Interviewer: The target is a HicA family toxin from a type II toxin-antitoxin system of Dehalococcoidia: MTDERLIRKFLNDKTHITIDDCDRILASCGYYLKKSSGSHRGYHHKGFQPITIVQSKKTKYVKIPYVNRIIKNLRLEE

The starting design is an 83-residue minibinder: STQIYRFRVRGVRNRIRVDVDENGEVSARLRSSNERVAEDRLLAEQIAGAVGAVVEDDELDEKEMAKSILFTLKFHVDAFLDQ

The predicted pose of the binder on its target:
């Protein structure tokens, strides 16, 4: 089961999502990090669309467009 | 002006075309005889959505954006081929 506290963080604190937060929420939904090249991360889950993130060079936080894609693809608002 | 990204992916006879217009609107399509198949249309929609996030990332300059779009496109195609 996905951690409800982590889900609330994605929905209510989008500017403070770290790569570790992404790794954790994606893993709880069956995704694993399949490829990492420079700032690029690609997560895979058989039967589901892949999820990609571009890491910021300036902060430890993931940019909002990628957070929103995770929220949408994992259906966290449902 | 419109930025057009074209990729030839090893193991796929078709090219994938991704267009980003001046307003940041993204479209994608597979250029193949099988473009009418529901799976190809779904893949194109998924790619357009993922690339749209890259276009919205205001930290990326043009070179970084192009690299990130290429990574995103290739990763989606590779995942599709691995099904």
């Amino acid at each position: 089961m996905t951690d409800e506290r982590l889900i609330r963080k994605f929905l209510n604190d989008k500017t403070h999502i770290t790569i570790d937060d992404c790794d954790r929420i994606l893993a709880s939904c069956g995704y694993y990090l399949k490829k990492s090249s420079g700032s690029h991360r690609g997560y895979h889950h058989k039967g589901f669309q892949p999820i990609t993130i571009v890491q910021s060079k300036k902060t430890k936080y993931v940019k909002i467009p990628y957070v929103n894609r995770i929220i949408k693809n994992l259906r966290l608002e449902e | 002006s419109t930025q057009i990204y074209r990729f030839r992916v090893r193991g796929v006879r078709n090219r994938i075309r991704v267009d980003v217009d001046e307003n940041g609107e993204v479209s994608a399509r597979l250029r193949s005889s099988n473009e009418r198949v529901a799976e190809d249309r779904l893949l194109a929609e998924q790619i357009a959505g993922a690339v749209g996030a890259v276009v919205e990332d205001d930290e990326l300059d043009e070179k970084e954006m192009a690299k990130s779009i290429l990574f995103t496109l290739k990763f989606h195609v590779d995942a599709f081929l691995d099904q």

How does it sit?

Designer: Binder helix 3 lies across the target's strands, with F71 against target K35, H40, R41, G42 and T52, and F75 against target K34, K35, G42, Y43, P50 and T52. From helix 2, binder A53 meets target P65, Y66 and R69. The connecting loop brings binder D57 and E59 up to target K63. All structures and outcomes here are computed, with no affinity measured.

Interviewer: The first round is E64N/F75I. What happens?

Designer: Predicted binding is far weaker, and the binder cannot be placed reliably. Binder E64 had a salt bridge to target K57, which neutral asparagine cannot make, and isoleucine lacks the broad face of F75. Either loss could matter.

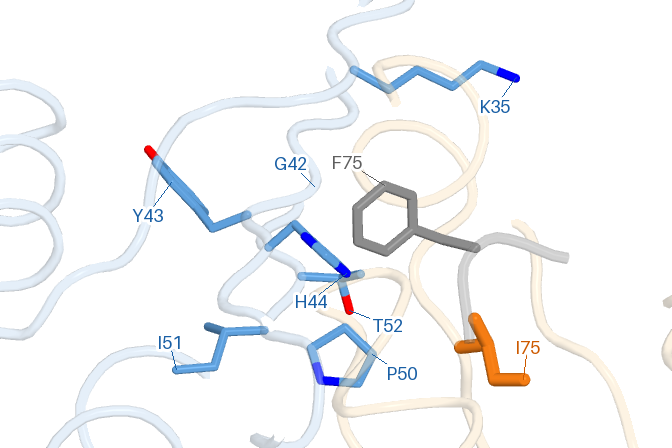
F75I, overlaid on the earlier pose, near target K35, Y43, P50 and T52, with the old side chain gray, the new orange and target residues blue. Each close-up shows one of several predicted models, with close polar atoms joined by dashes; the discussion ignores those that don't recur across predictions.

Interviewer: And A53Y/D57T?

Designer: The calculation strongly disfavors it and yields no trustworthy arrangement. Tyrosine may be too bulky where binder A53 meets the target helix, while threonine may not preserve the hydrogen bond from loop residue D57 to target Y66.

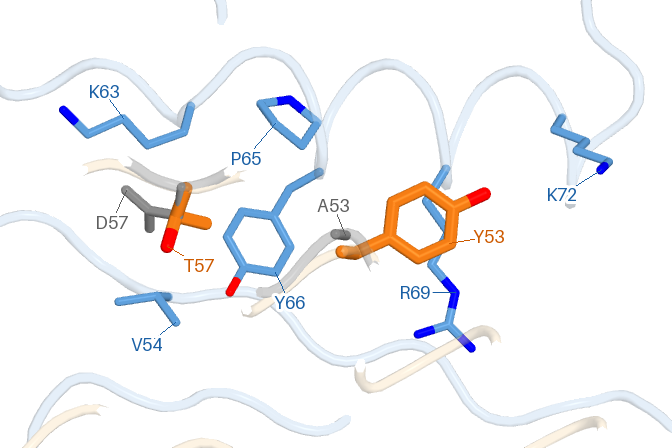
A53Y/D57T beside target K63, P65, Y66 and R69.

Interviewer: What about R15Q/E56R?

Designer: It is a better predicted binder and becomes the running best. Binder position 15, in strand 2, has no lasting target contact either way, and position 56, in helix 2, rests against target P65 as either residue. Binder D58 gains a salt bridge to target K63. Replacing a nearby acid may help the loop settle, but neither change is tested alone.

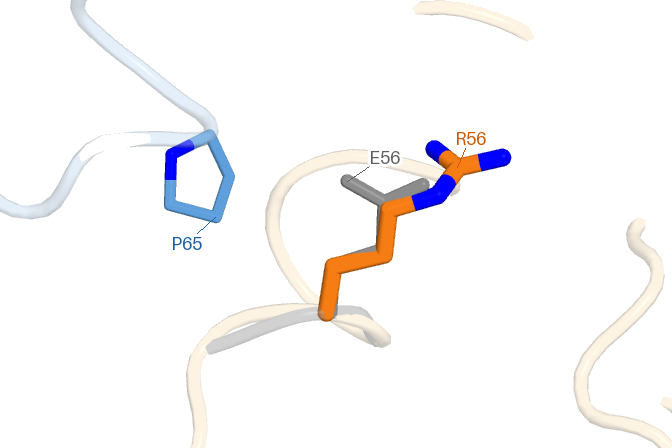
E56R beside target P65.

Interviewer: How does E64G/Q83R fare on that background?

Designer: Predicted binding is weaker. Glycine gives up the salt bridge to target K57 and may loosen helix 3. At the binder's tail, Q83 grazed target G47 and F48, whereas arginine finds no regular partner. Binder F71 gains contact with target S37, apparently too little to compensate.

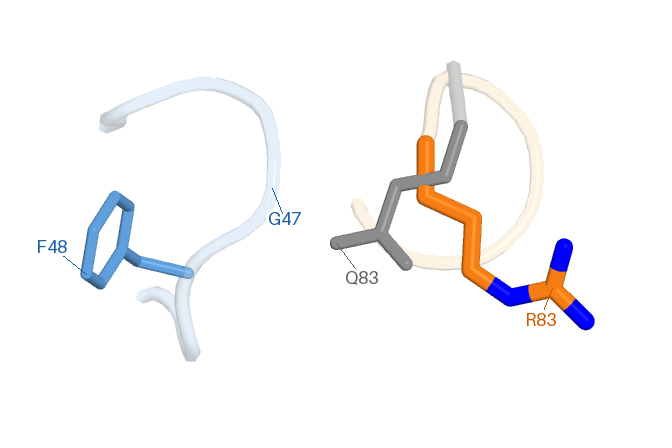
Q83R near target G47 and F48.

Interviewer: And Q46P/E64N?

Designer: That is a much poorer predicted binder. Binder position 46 loses its contact with target Q49, and position 64 its salt bridge. Binder V55 takes over from A53 against target P65, Y66 and R69, which suggests that proline distorts or shifts helix 2.

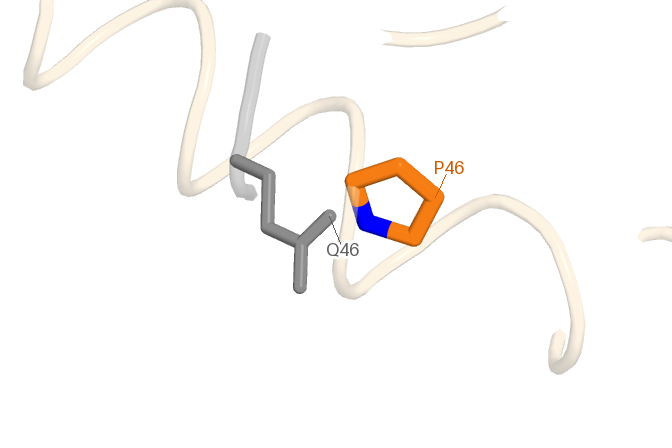
Q46P, with the old binder overlaid on the new pose and no target residue near enough to draw.

Interviewer: What does F71T/H76R do?

Designer: It is predicted to be very harmful. Of the target residues that binder F71 covered, threonine keeps only H40. Arginine at 76 still meets target P50, but binder F75 loses target K34 and Y43, and binder E59 loses its salt bridge. New contacts form elsewhere, yet the small side chain at 71 probably leaves the strands poorly covered.

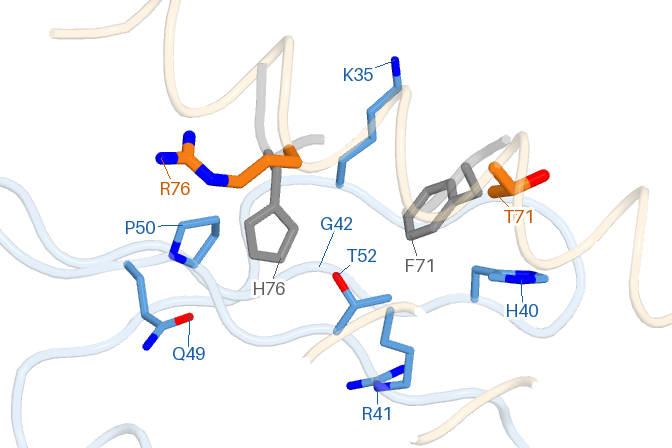
F71T/H76R with target K35, H40, R41, P50 and T52.

Interviewer: How about V54D/H76F?

Designer: The calculation favors it, so both changes join the running best. Binder V54, in helix 2, only brushed the target, while aspartate hydrogen-bonds to target Y66. Phenylalanine at 76 keeps the contact with target P50 and may suit that nonpolar ring better than histidine. Binder F71 also reaches target S37, and binder T72 hydrogen-bonds to target T52. The credit belongs to the pair.

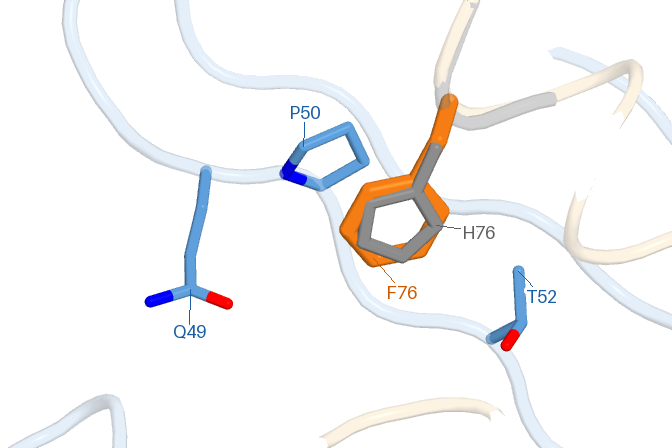
H76F beside target Q49, P50 and T52.

Interviewer: What comes of E59D/S68A?

Designer: Predicted binding is much weaker. Aspartate at binder 59 keeps the hydrogen bond to target S56 and the salt bridge to target K63, but no longer bonds to the backbone of target K57, presumably because it is shorter. Alanine at 68, in helix 3, loses serine's hydrogen bond to target H40.

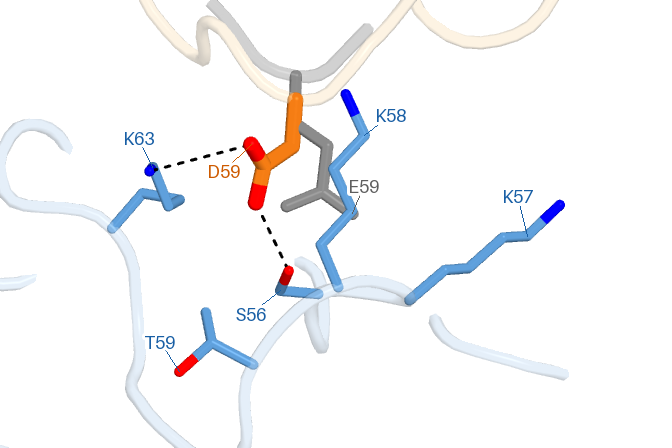
E59D among target S56, K57, K58 and K63.

Interviewer: And G49Y/F75H?

Designer: The pair is heavily disfavored by the calculation. In helix 2, tyrosine keeps glycine's backbone hydrogen bond to target R69 and adds contacts with target R69, K72 and N73. Histidine at 75 bonds to the backbone of target Y43 but loses target K34. Meanwhile binder Q46, A53 and D54 lose their links to target Q49, R69 and Y66, respectively. Tyrosine may displace its helix, or histidine may be too polar for its site.

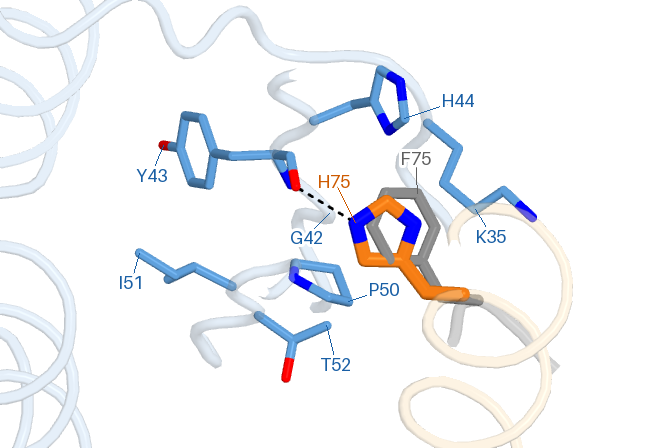
F75H with target K35, G42, Y43, P50 and T52.

Interviewer: What about F71Y/F75Y?

Designer: It is a far poorer predicted binder, with no dependable placement. Both binder phenylalanines lay closely against the target's strands, including G42. Each gains only a hydroxyl, so I infer that at least one site lacks room or a partner for it.

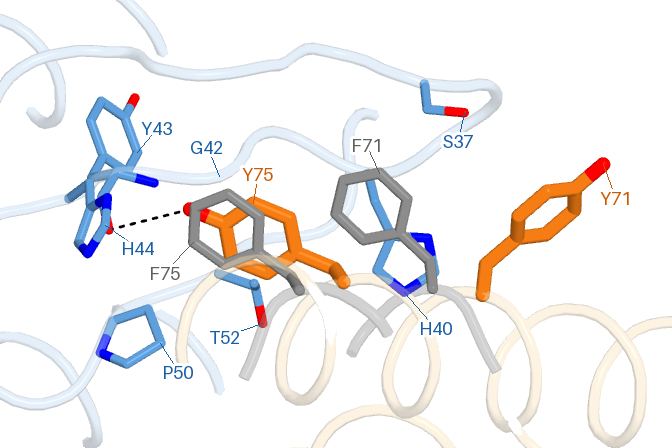
F71Y/F75Y near target H40, G42, Y43 and T52.

Interviewer: How does F76Y/D78E turn out?

Designer: Predicted binding falls sharply. Tyrosine at binder 76 keeps target P50, hydrogen-bonds to its backbone and reaches target T52. Further along helix 3, glutamate trades a glancing contact with target K34 for a salt bridge to target K35. These look like gains, so the contacts do not explain the result.

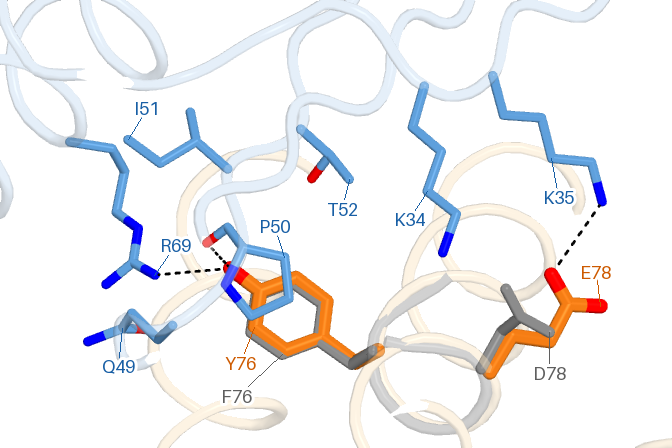
F76Y/D78E with target K34, K35, P50 and T52.

Interviewer: And A50D/E64D?

Designer: The calculation strongly disfavors it and leaves the binding mode uncertain. Binder A50, in helix 2, lay lightly against target T52 and R69, where an acid may be hard to accommodate. Aspartate at 64 keeps the charge but may fall short of target K57.

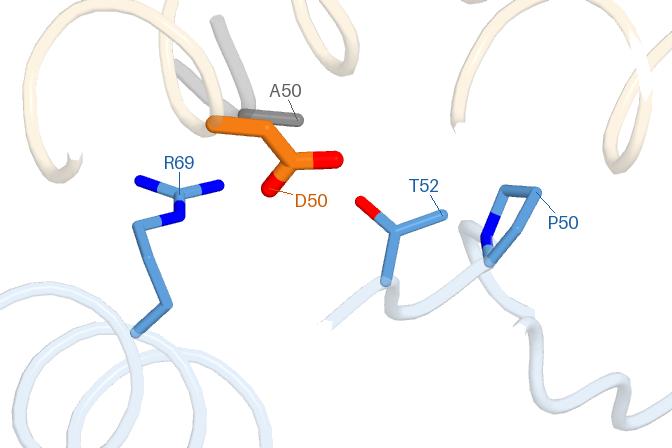
A50D, overlaid on the earlier pose, near target P50, T52 and R69.

Interviewer: What happens with E59Q/F71L?

Designer: Predicted binding is far weaker. Glutamine at binder 59 retains just a hydrogen bond to target K63, without the salt bridge or the hold on target S56, K57 and K58. Leucine at 71 reaches only target H40. Binder S68, T72 and F75 also make new contacts with that histidine, suggesting that helix 3 slides.

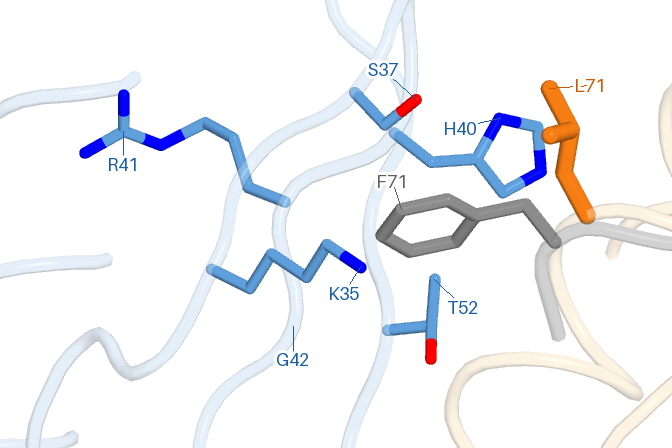
F71L with target K35, S37, H40, R41, G42 and T52.

Interviewer: How about A50E/A79K?

Designer: It is predicted to be very harmful, and no convincing complex emerges. Both binder alanines sat just within reach of the target, A50 by T52 and R69, and A79, in helix 3, by H44 and P50. Such light contact may still leave little room for long, charged side chains.

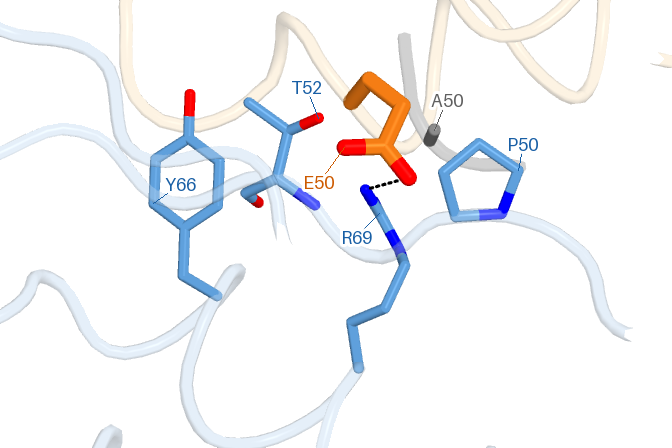
A50E near target P50, T52, Y66 and R69.

Interviewer: And E59K/F75I?

Designer: This is a much poorer predicted binder, with an unresolved position on the target. Lysine puts a positive charge where binder E59 nestled among target K57, K58 and K63, so repulsion is plausible. Isoleucine again removes the ring at 75, and the two effects cannot be separated.

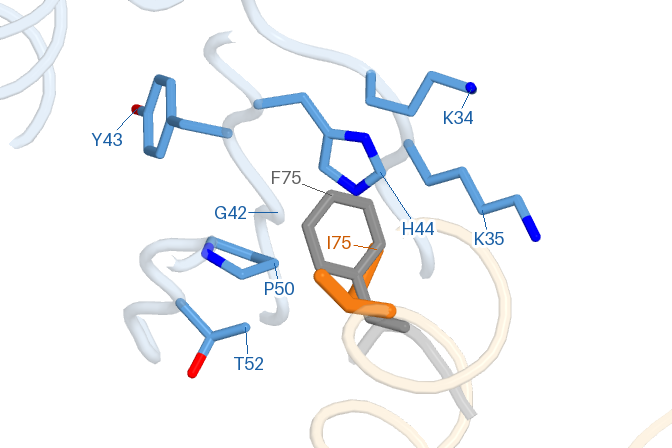
F75I with target K34, K35, Y43, P50 and T52.

Interviewer: What does E59Q/F71I give?

Designer: Much weaker predicted binding. Glutamine merely rests against target K63, and isoleucine keeps only target H40. Binder D57 picks up a salt bridge to target K63, but binder T72 loses its hydrogen bond and binder F75 loses target K34. As with leucine, being hydrophobic seems insufficient at 71, though both come paired with E59Q.

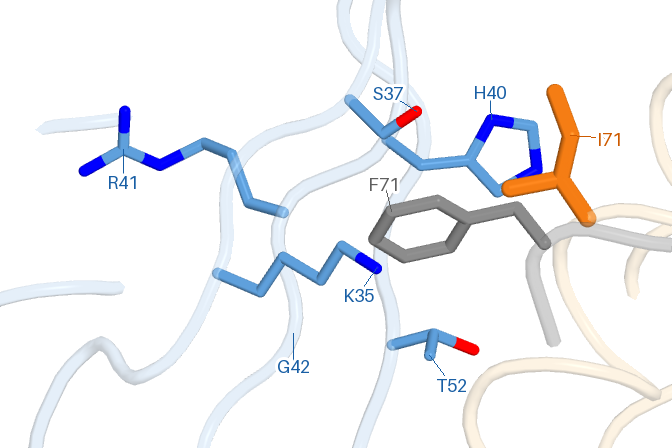
F71I with target K35, S37, H40, R41, G42 and T52.

Interviewer: Which design is best overall?

Designer: The one carrying R15Q/V54D/E56R/H76F. It is a far better predicted binder than the start, with a confidently modelled interface: STQIYRFRVRGVRNQIRVDVDENGEVSARLRSSNERVAEDRLLAEQIAGAVGADVRDDELDEKEMAKSILFTLKFFVDAFLDQ

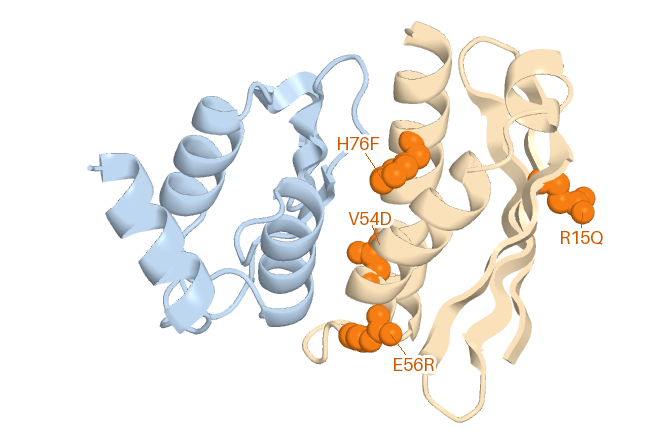
The final complex, with the target pale blue, the binder pale orange and the changed side chains as orange spheres.

Interviewer: What does this target want from a binder?

Designer: The predictions favor phenylalanines at binder 71 and 75 spread over the target's strands, with F76 beside target P50. They favor acids facing the target's lysines: binder D58 and E59 for K63, E64 for K57 and D82 for K34. Hydrogen bonds complete the fit, from binder D54 and D57 to target Y66, binder S68 to target H40, and binder T72 to target T52.

Since every round pairs its changes, advice on single positions is an inference. The calculations favor keeping binder 49, 50, 53 and 79 small. They argue against proline in helix 2, against shortening or neutralizing the glutamates at 59 and 64, and against replacing the central phenylalanines, even with tyrosine.